Student: The target is a MarR family transcriptional regulator from Vibrio, with this sequence: MASKKDLVDVMKSRRRLWSPSELCDELGIHVCDLVRLVKAARRSGVDVRHESSELTGFSSKYWLAEGVEC

The starting design is an 86-residue minibinder: DIMIEREFEKWSDEDLKTLGETFIDMFREWIRAARYWSPAFRRKIRNYLRFAKALVAVMRRRGGRLARLGNRLNRVKDRLQRLVNQ

Predicted complex (target, then binder):
């Protein structure tokens, strides 16, 4: 089963807007698992953003926010 | 399914909102691509519809904005269900 580290590693491999379908397919998981993994990554300090609004064309997108990782 | 509902009952309102929005968006995307669905993809859709049914029930019980979002999800879920049944 994919871990929060696997999620972060996938998202770091390409810094872009990710659809839920893309992330689920890449990790081999269900969307319920994705939401749990995003929450777990956030609890560990990773800034995973999610937006589903006019700005994203009314489609869900996830991305890693830029920041200092030192 | 009763077990799926029990799991969603543990989720915070914030997490349910995120999941509901994500389901709506994924389902709309899948509806647009319906003419290309493989048999394997139809099985995946049916699994997701089981989860969506449970999610709608929990969101409706929470009331307020979540219930309104749950109603939106239910409409998209019903449309997807009809397509997968064809």
């Amino acid at each position: 089963m994919a871990s929060k580290k696997d999620l972060v590693d996938v998202m770091k491999s390409r810094r872009r807007l990710w659809s839920p379908s893309e992330l689920c397919d890449e990790l081999g998981i269900h969307v319920c698992d994705l939401v749990r993994l995003v929450k777990a990554a956030r609890r560990s300090g990773v800034d995973v953003r999610h937006e589903s609004s006019e700005l994203t064309g009314f489609s869900s997108k996830y991305w890693l926010a830029e920041g200092v990782e030192c | 399914d009763i077990m799926i509902e029990r799991e969603f009952e543990k989720w915070s309102d914030e997490d349910l909102k995120t999941l509901g929005e994500t389901f709506i968006d994924m389902f709309r995307e899948w509806i647009r691509a319906a003419r290309y669905w493989s048999p394997a993809f139809r099985r995946k859709i049916r699994n997701y519809l089981r989860f969506a049914k449970a999610l709608v029930a929990v969101m409706r019980r929470r009331g307020g904005r979540l219930a309104r979002l749950g109603n939106r999800l239910n409409r998209v879920k019903d449309r997807l269900q009809r397509l997968v049944n064809q």

How does it sit on the target?

Tutor: All structures and binding outcomes here are computed, not measured. The binder's Leu19, Phe23 and Met26 in helix 2 and Tyr48 and Phe51 in helix 3 gather around target Val31 and Cys32, with binder Phe8 and Trp11 alongside. Helix 2 also runs past target His50, Ser52, Ser60 and Tyr62, while binder Asn47 hydrogen-bonds to target His30. Salt bridges join binder Asp15 to target Lys39 and binder Lys44 to target Asp25.

Student: What do the binder edits Glu21Met and Phe23Arg do in the first round?

Tutor: They are strongly disfavored by the calculation, so the start remains the working design. Glu21 only grazes the target, but Phe23 rests on target Val31 and Cys32. The variant cannot be placed reliably. A charge on that nonpolar patch may be the problem, though the edits are not separated.

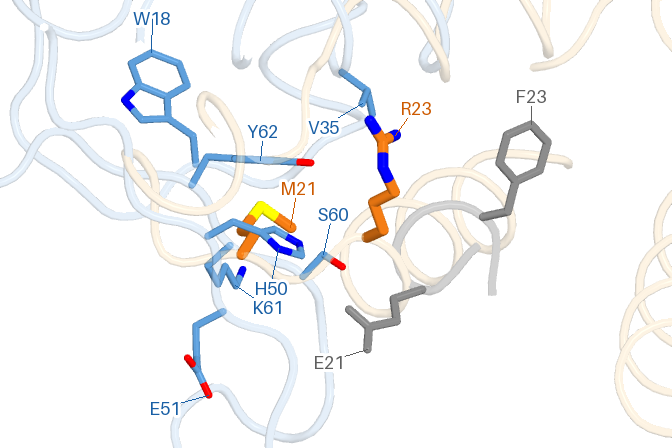
Glu21Met and Phe23Arg overlaid on the earlier pose, with old side chains gray, new ones orange and target residues, including Val35, His50 and Tyr62, blue. Here and below, any dashes link polar atoms that lie close in one sampled model; the text follows the consensus of the predictions, so the two can differ.

Student: What about Glu21Gln?

Tutor: It is predicted to strengthen binding and joins the working design. Where glutamate only skims target His50, Ser52 and Ser60, glutamine settles against Ser52. A neutral amide may suit this polar, largely uncharged surface better.

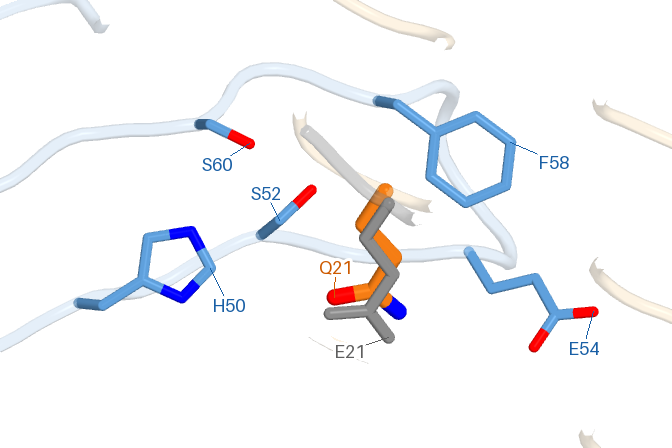
Glu21Gln beside target His50, Ser52 and Ser60.

Student: And Arg28Pro, further along helix 2?

Tutor: That is computed to be unfavorable and is dropped. Arginine's faint touch on target Phe58 disappears, and binder Thr18 leaves target His50. Proline lacks the backbone hydrogen a helix uses, so it probably disturbs helix 2.

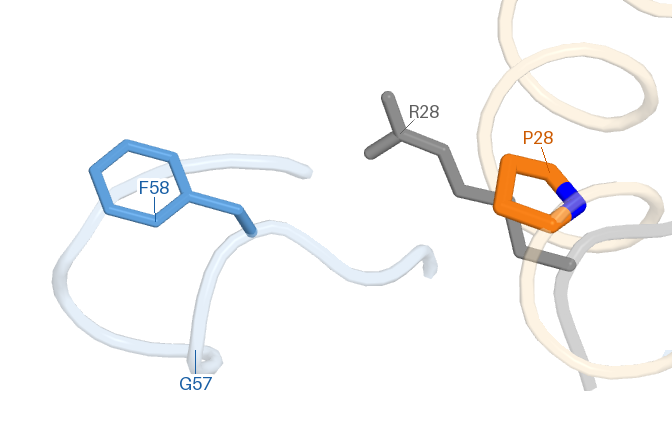
Arg28Pro near target Gly57 and Phe58.

Student: How does Gln21Arg fare?

Tutor: Predicted binding is about the same, so glutamine stays. Arginine only brushes target Ser52 and Ser60, and binder Thr18 loses target His50. A new hydrogen bond from binder Trp30 to target Ser21 may compensate.

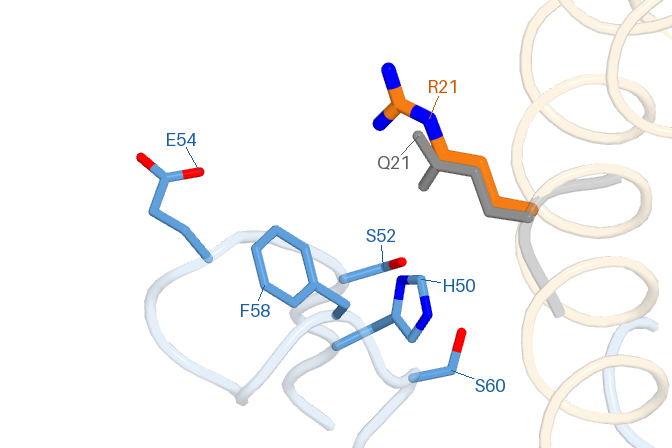
Gln21Arg with target Ser52, Glu54 and Ser60.

Student: What happens with Trp11Gln, in the loop before helix 2?

Tutor: It is predicted to weaken binding greatly, and tryptophan is retained. The broad ring lies against target Val35 and Arg36, whereas glutamine finds no lasting contact. Binder Leu19 also loses target Val31, suggesting that the ring helps seat its neighbors.

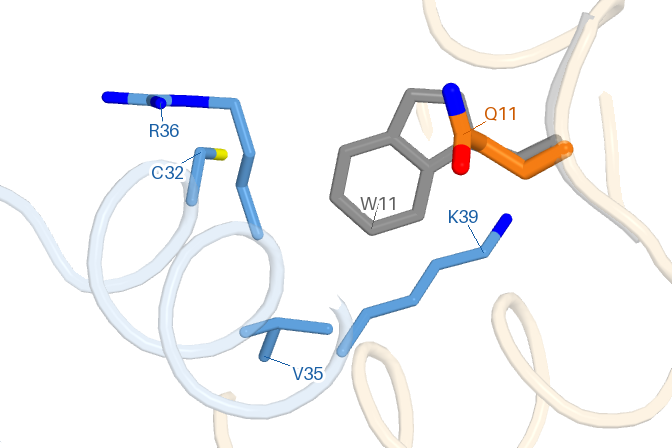
Trp11Gln with target Cys32, Val35 and Arg36.

Student: And Asn47Thr, in helix 3?

Tutor: The calculation strongly disfavors it, so Asn47 stays. Asparagine hydrogen-bonds to target His30, while the variant has no dependable pose. Threonine branches close to the backbone and may lack the reach for that bond.

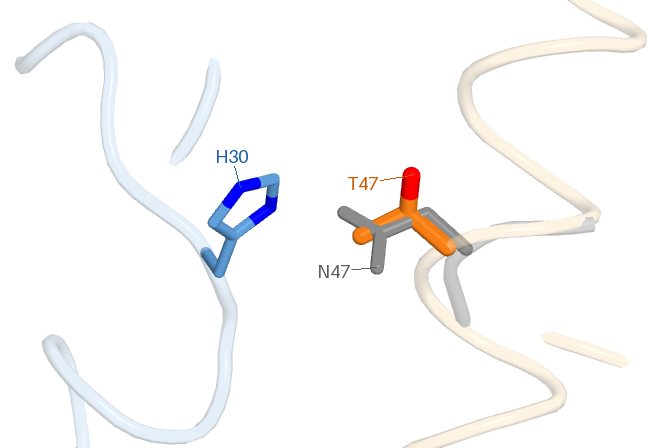
Asn47Thr beside target His30.

Student: This round pairs Asp15Ser with Tyr48Glu. What is the result?

Tutor: The pair is computed to be roughly neutral and is not kept. Ser15 gives up the salt bridge to target Lys39. Glu48 loses tyrosine's packing and backbone hydrogen bond with target Val31, but hydrogen-bonds to target His30 as binder Asn47 lets go. Binder Thr18 also gains target Val35, so gains may offset losses.

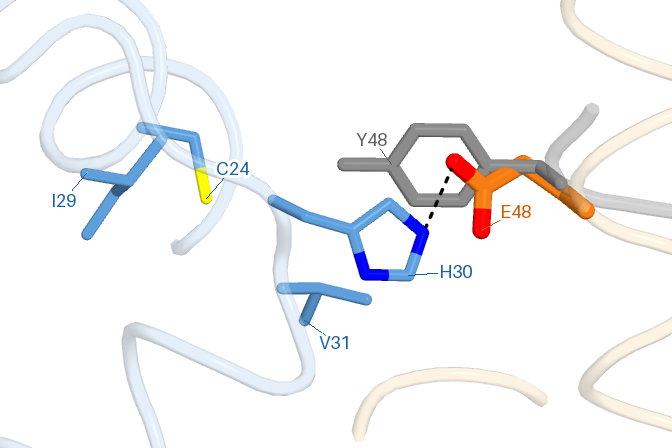
Tyr48Glu with target His30 and Val31.

Student: What about Phe23Met with Asp25Asn?

Tutor: The calculation finds little difference, and the working design stands. Met23 holds target Val31 but not Cys32. Asn25 keeps a hydrogen bond to target Ser60 while losing Ser52 and Ser59. Binder Thr18, Gln21 and Thr22 shed contacts too, so the contacts do not explain the even result.

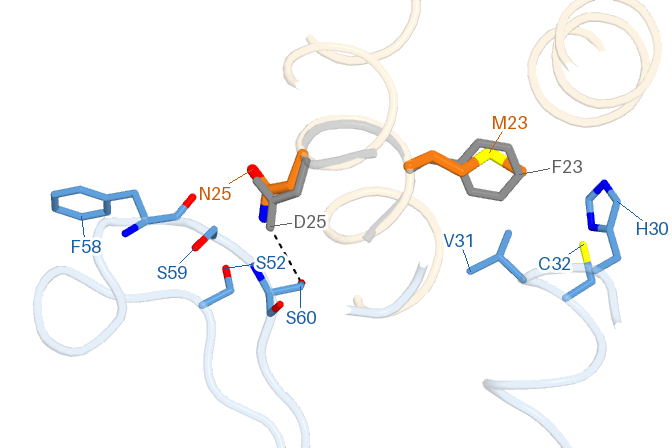
Asp25Asn and Phe23Met with target Val31, Cys32, Ser52 and Ser60.

Student: And Asp15Asn alone?

Tutor: Predicted binding hardly changes, and aspartate remains. Asparagine merely grazes target Val35 and Lys39, without the salt bridge. That bridge apparently adds little, as is common where water competes for the charges.

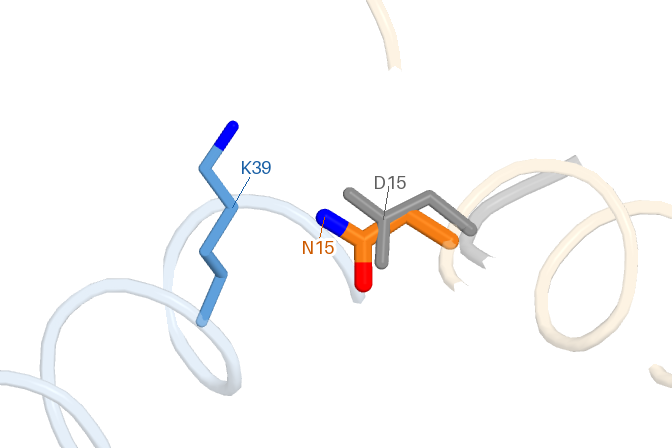
Asp15Asn beside target Lys39.

Student: What does Phe51Leu do?

Tutor: It is computed to be highly unfavorable and is discarded. Phenylalanine lies against target His30 and Cys32, and with leucine the binder's placement becomes uncertain. A flat ring may fit there in a way a branched chain cannot.

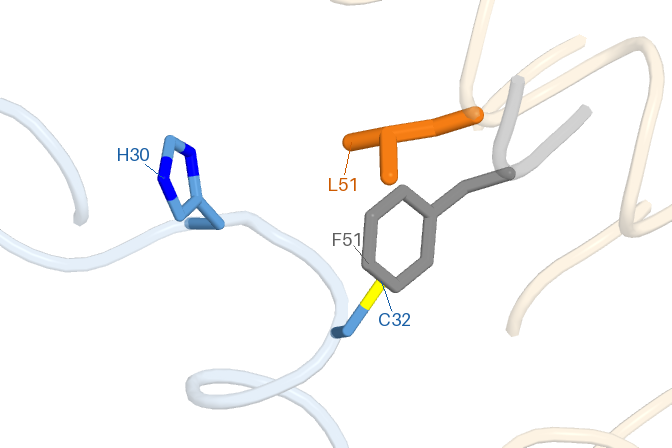
Phe51Leu with target His30 and Cys32.

Student: How about Leu19Asn?

Tutor: Binding is predicted to weaken sharply, so leucine stays. It nestles among target Val31, Cys32 and Val35, and no reliable pose emerges with asparagine. An amide there would probably shed water without finding good hydrogen-bond partners.

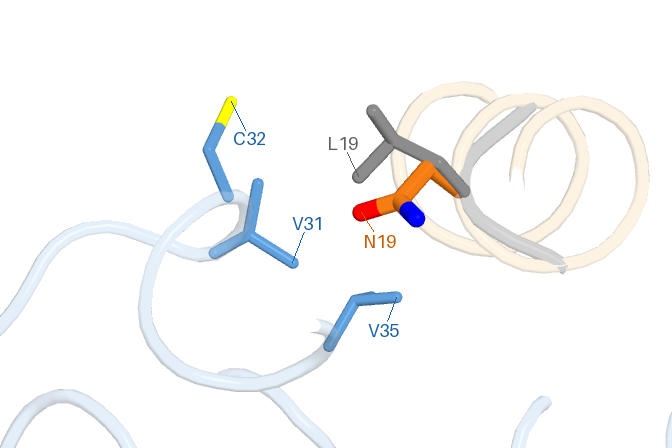
Leu19Asn overlaid on the earlier pose, with target Val31, Cys32 and Val35.

Student: And Leu19Met together with Asn47Tyr?

Tutor: The pair is heavily disfavored by the calculation, and neither is kept. It alters both the packing around target Val31 and the hydrogen-bond partner of target His30, leaving no trustworthy pose. Methionine's shape, tyrosine's bulk or both could be responsible.

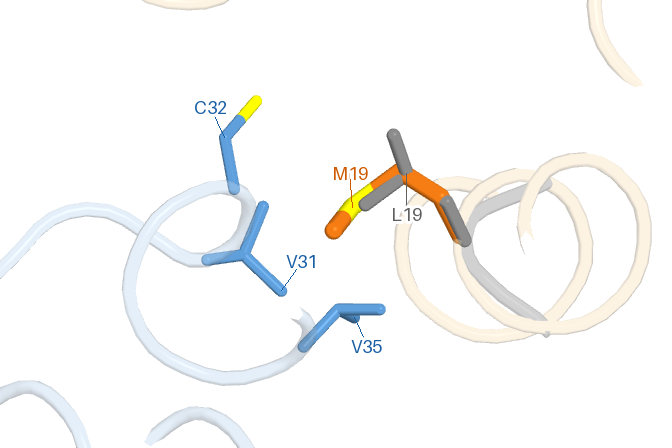
Leu19Met overlaid on the earlier pose, near target Val31, Cys32 and Val35.

Student: What comes of Asp25Lys?

Tutor: It is predicted to weaken binding severely and is left out. The binder's aspartate hydrogen-bonds to target Ser52 and Ser60, while the lysine variant has no clear placement. Since asparagine is tolerated in a paired edit, lysine's length or positive charge seems a likelier cause than loss of the acid.

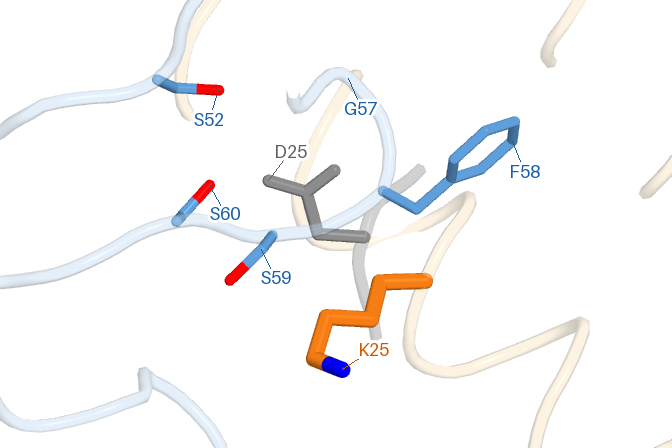
Asp25Lys with target Ser52, Ser59 and Ser60.

Student: This round combines Thr18Ile and Phe51His. How does it fare?

Tutor: The calculation strongly favors it, and both edits enter the working design. Threonine touches target His50, whereas isoleucine also reaches Val35 and Tyr62, and binder Gln21 gains His50. His51 keeps a ring against target His30 but loses Cys32. The added nonpolar packing is a plausible reason, though neither edit is tested alone.

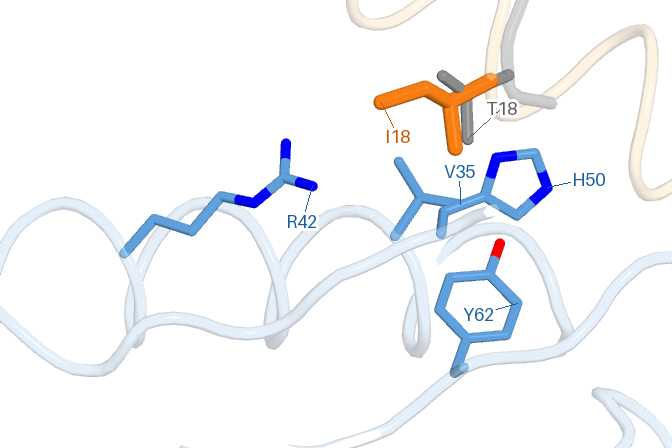
Thr18Ile with target Val35, His50 and Tyr62.

Student: What about Asn47Glu?

Tutor: That is computed to be unfavorable, so asparagine remains. The hydrogen bond to target His30 fades to a glancing contact. Taken with the threonine result, this suggests the site prefers asparagine's particular length and amide group.

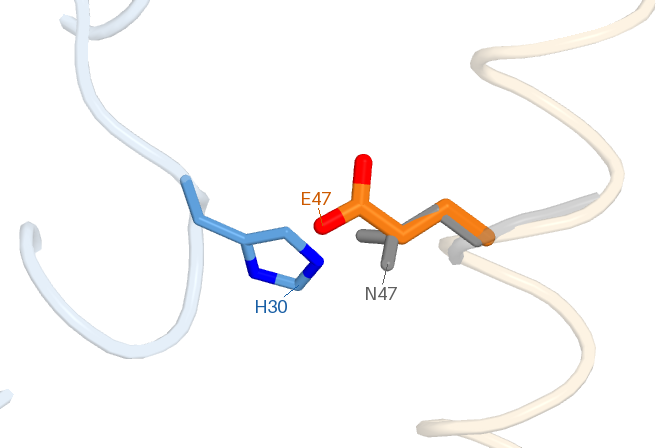
Asn47Glu beside target His30.

Student: And Thr22Asp, in the middle of helix 2?

Tutor: It is predicted to strengthen binding and is carried forward. Aspartate keeps threonine's packing against target Pro20 and Val31 and its hydrogen bond to Tyr62, then adds bonds to His50 and Ser60. A carboxylate can accept hydrogen bonds from several directions. That probably outweighs binder Ile18 losing target Val35 and Tyr62, and binder Phe23 losing target Cys32.

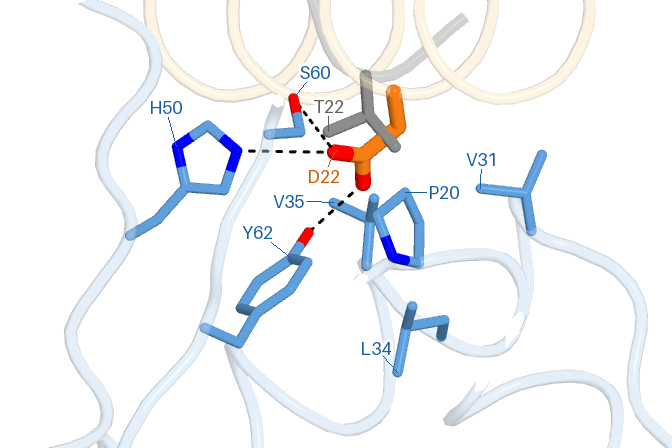
Thr22Asp among target Pro20, His50, Ser60 and Tyr62.

Student: What does Asp22Leu do at that same position?

Tutor: The calculation disfavors it, and Asp22 stays. Leucine still lies against target Pro20, Val31 and Tyr62, but its side chain cannot hydrogen-bond. Other contacts shift both ways, yet the result suggests that this site rewards polar bonding beyond simple filling.

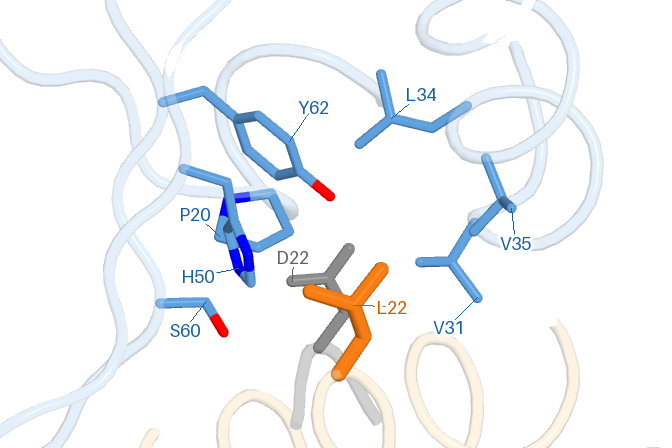
Asp22Leu among target Pro20, Val31, His50 and Tyr62.

Student: How about Phe23Trp with Met26Tyr?

Tutor: Together they are predicted to weaken binding and are set aside. Trp23 adds target Cys32 and Tyr26 adds target Cys24, but binder Asp25 loses target Pro20 and binder His51 loses target His30. The larger rings may push their neighbors away, though neither can be singled out.

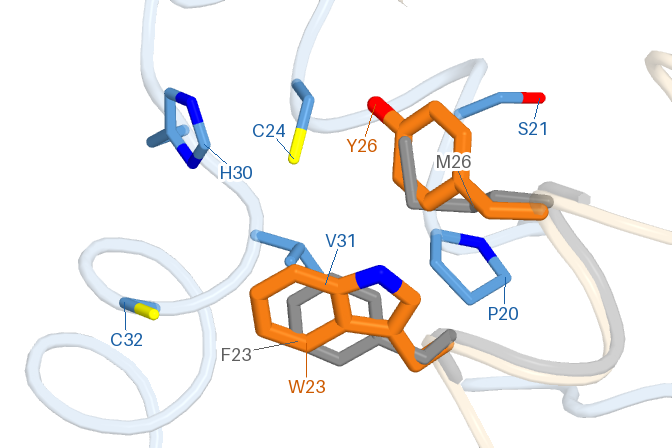
Met26Tyr and Phe23Trp with target Pro20, Cys24, Val31 and Cys32.

Student: And Gln21Met with Glu29Gln?

Tutor: They are computed to make little difference and are not adopted. Met21 keeps target Ser52 but loses His50 and the backbone hydrogen bond to Ser60. Gln29 gives up glutamate's hydrogen bond to target Ser21. Those contacts may contribute little.

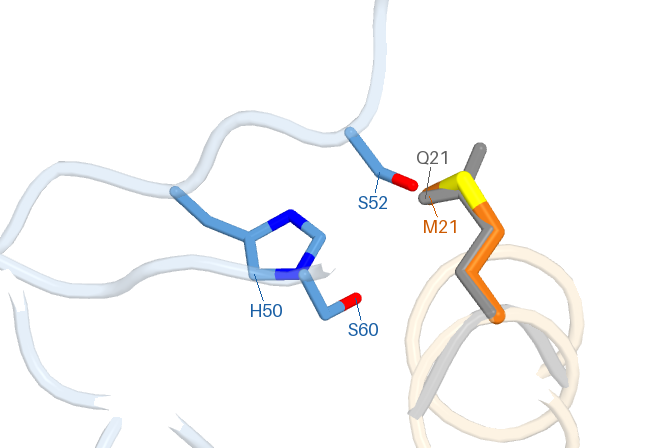
Gln21Met with target His50, Ser52 and Ser60.

Student: Which design comes out best overall?

Tutor: The one carrying Thr18Ile, Glu21Gln, Thr22Asp and Phe51His, which is predicted to bind far better than the start and has a confidently modelled interface. Its sequence is: DIMIEREFEKWSDEDLKILGQDFIDMFREWIRAARYWSPAFRRKIRNYLRHAKALVAVMRRRGGRLARLGNRLNRVKDRLQRLVNQ

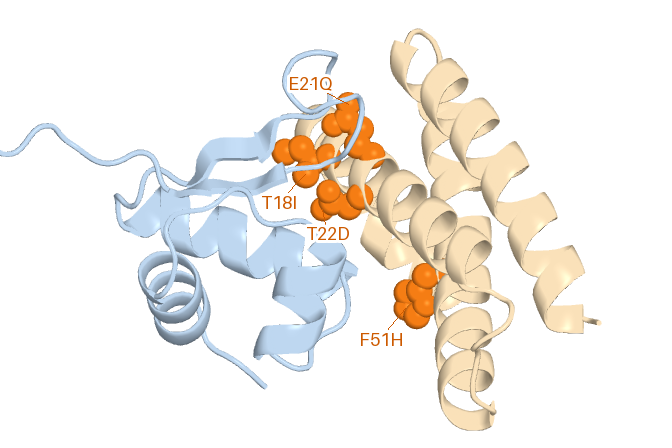
The whole final complex, with the target pale blue, the binder pale orange and side chains that differ from the start as orange spheres.

Student: So what does this target want from a binder?

Tutor: The predictions favor nonpolar cover over target Val31, Cys32 and Val35, supplied by binder Trp11, Leu19 and a moderately sized hydrophobic residue at 23. Beside that patch, they favor binder Asp22 bonding to target His50, Ser60 and Tyr62, with glutamine over glutamate at binder position 21 and a short polar side chain at 25. At target His30, they prefer binder Asn47 and a flat ring at 51, where histidine is favored in company with Ile18.

The binder's Asp15 salt bridge looks dispensable, and positions 29 and 48 tolerate the paired edits tried. The calculations argue against small polar replacements at binder positions 11 and 19, leucine at 22 or 51, lysine at 25, threonine or glutamate at 47, proline within helix 2, and enlarging 23 and 26 together.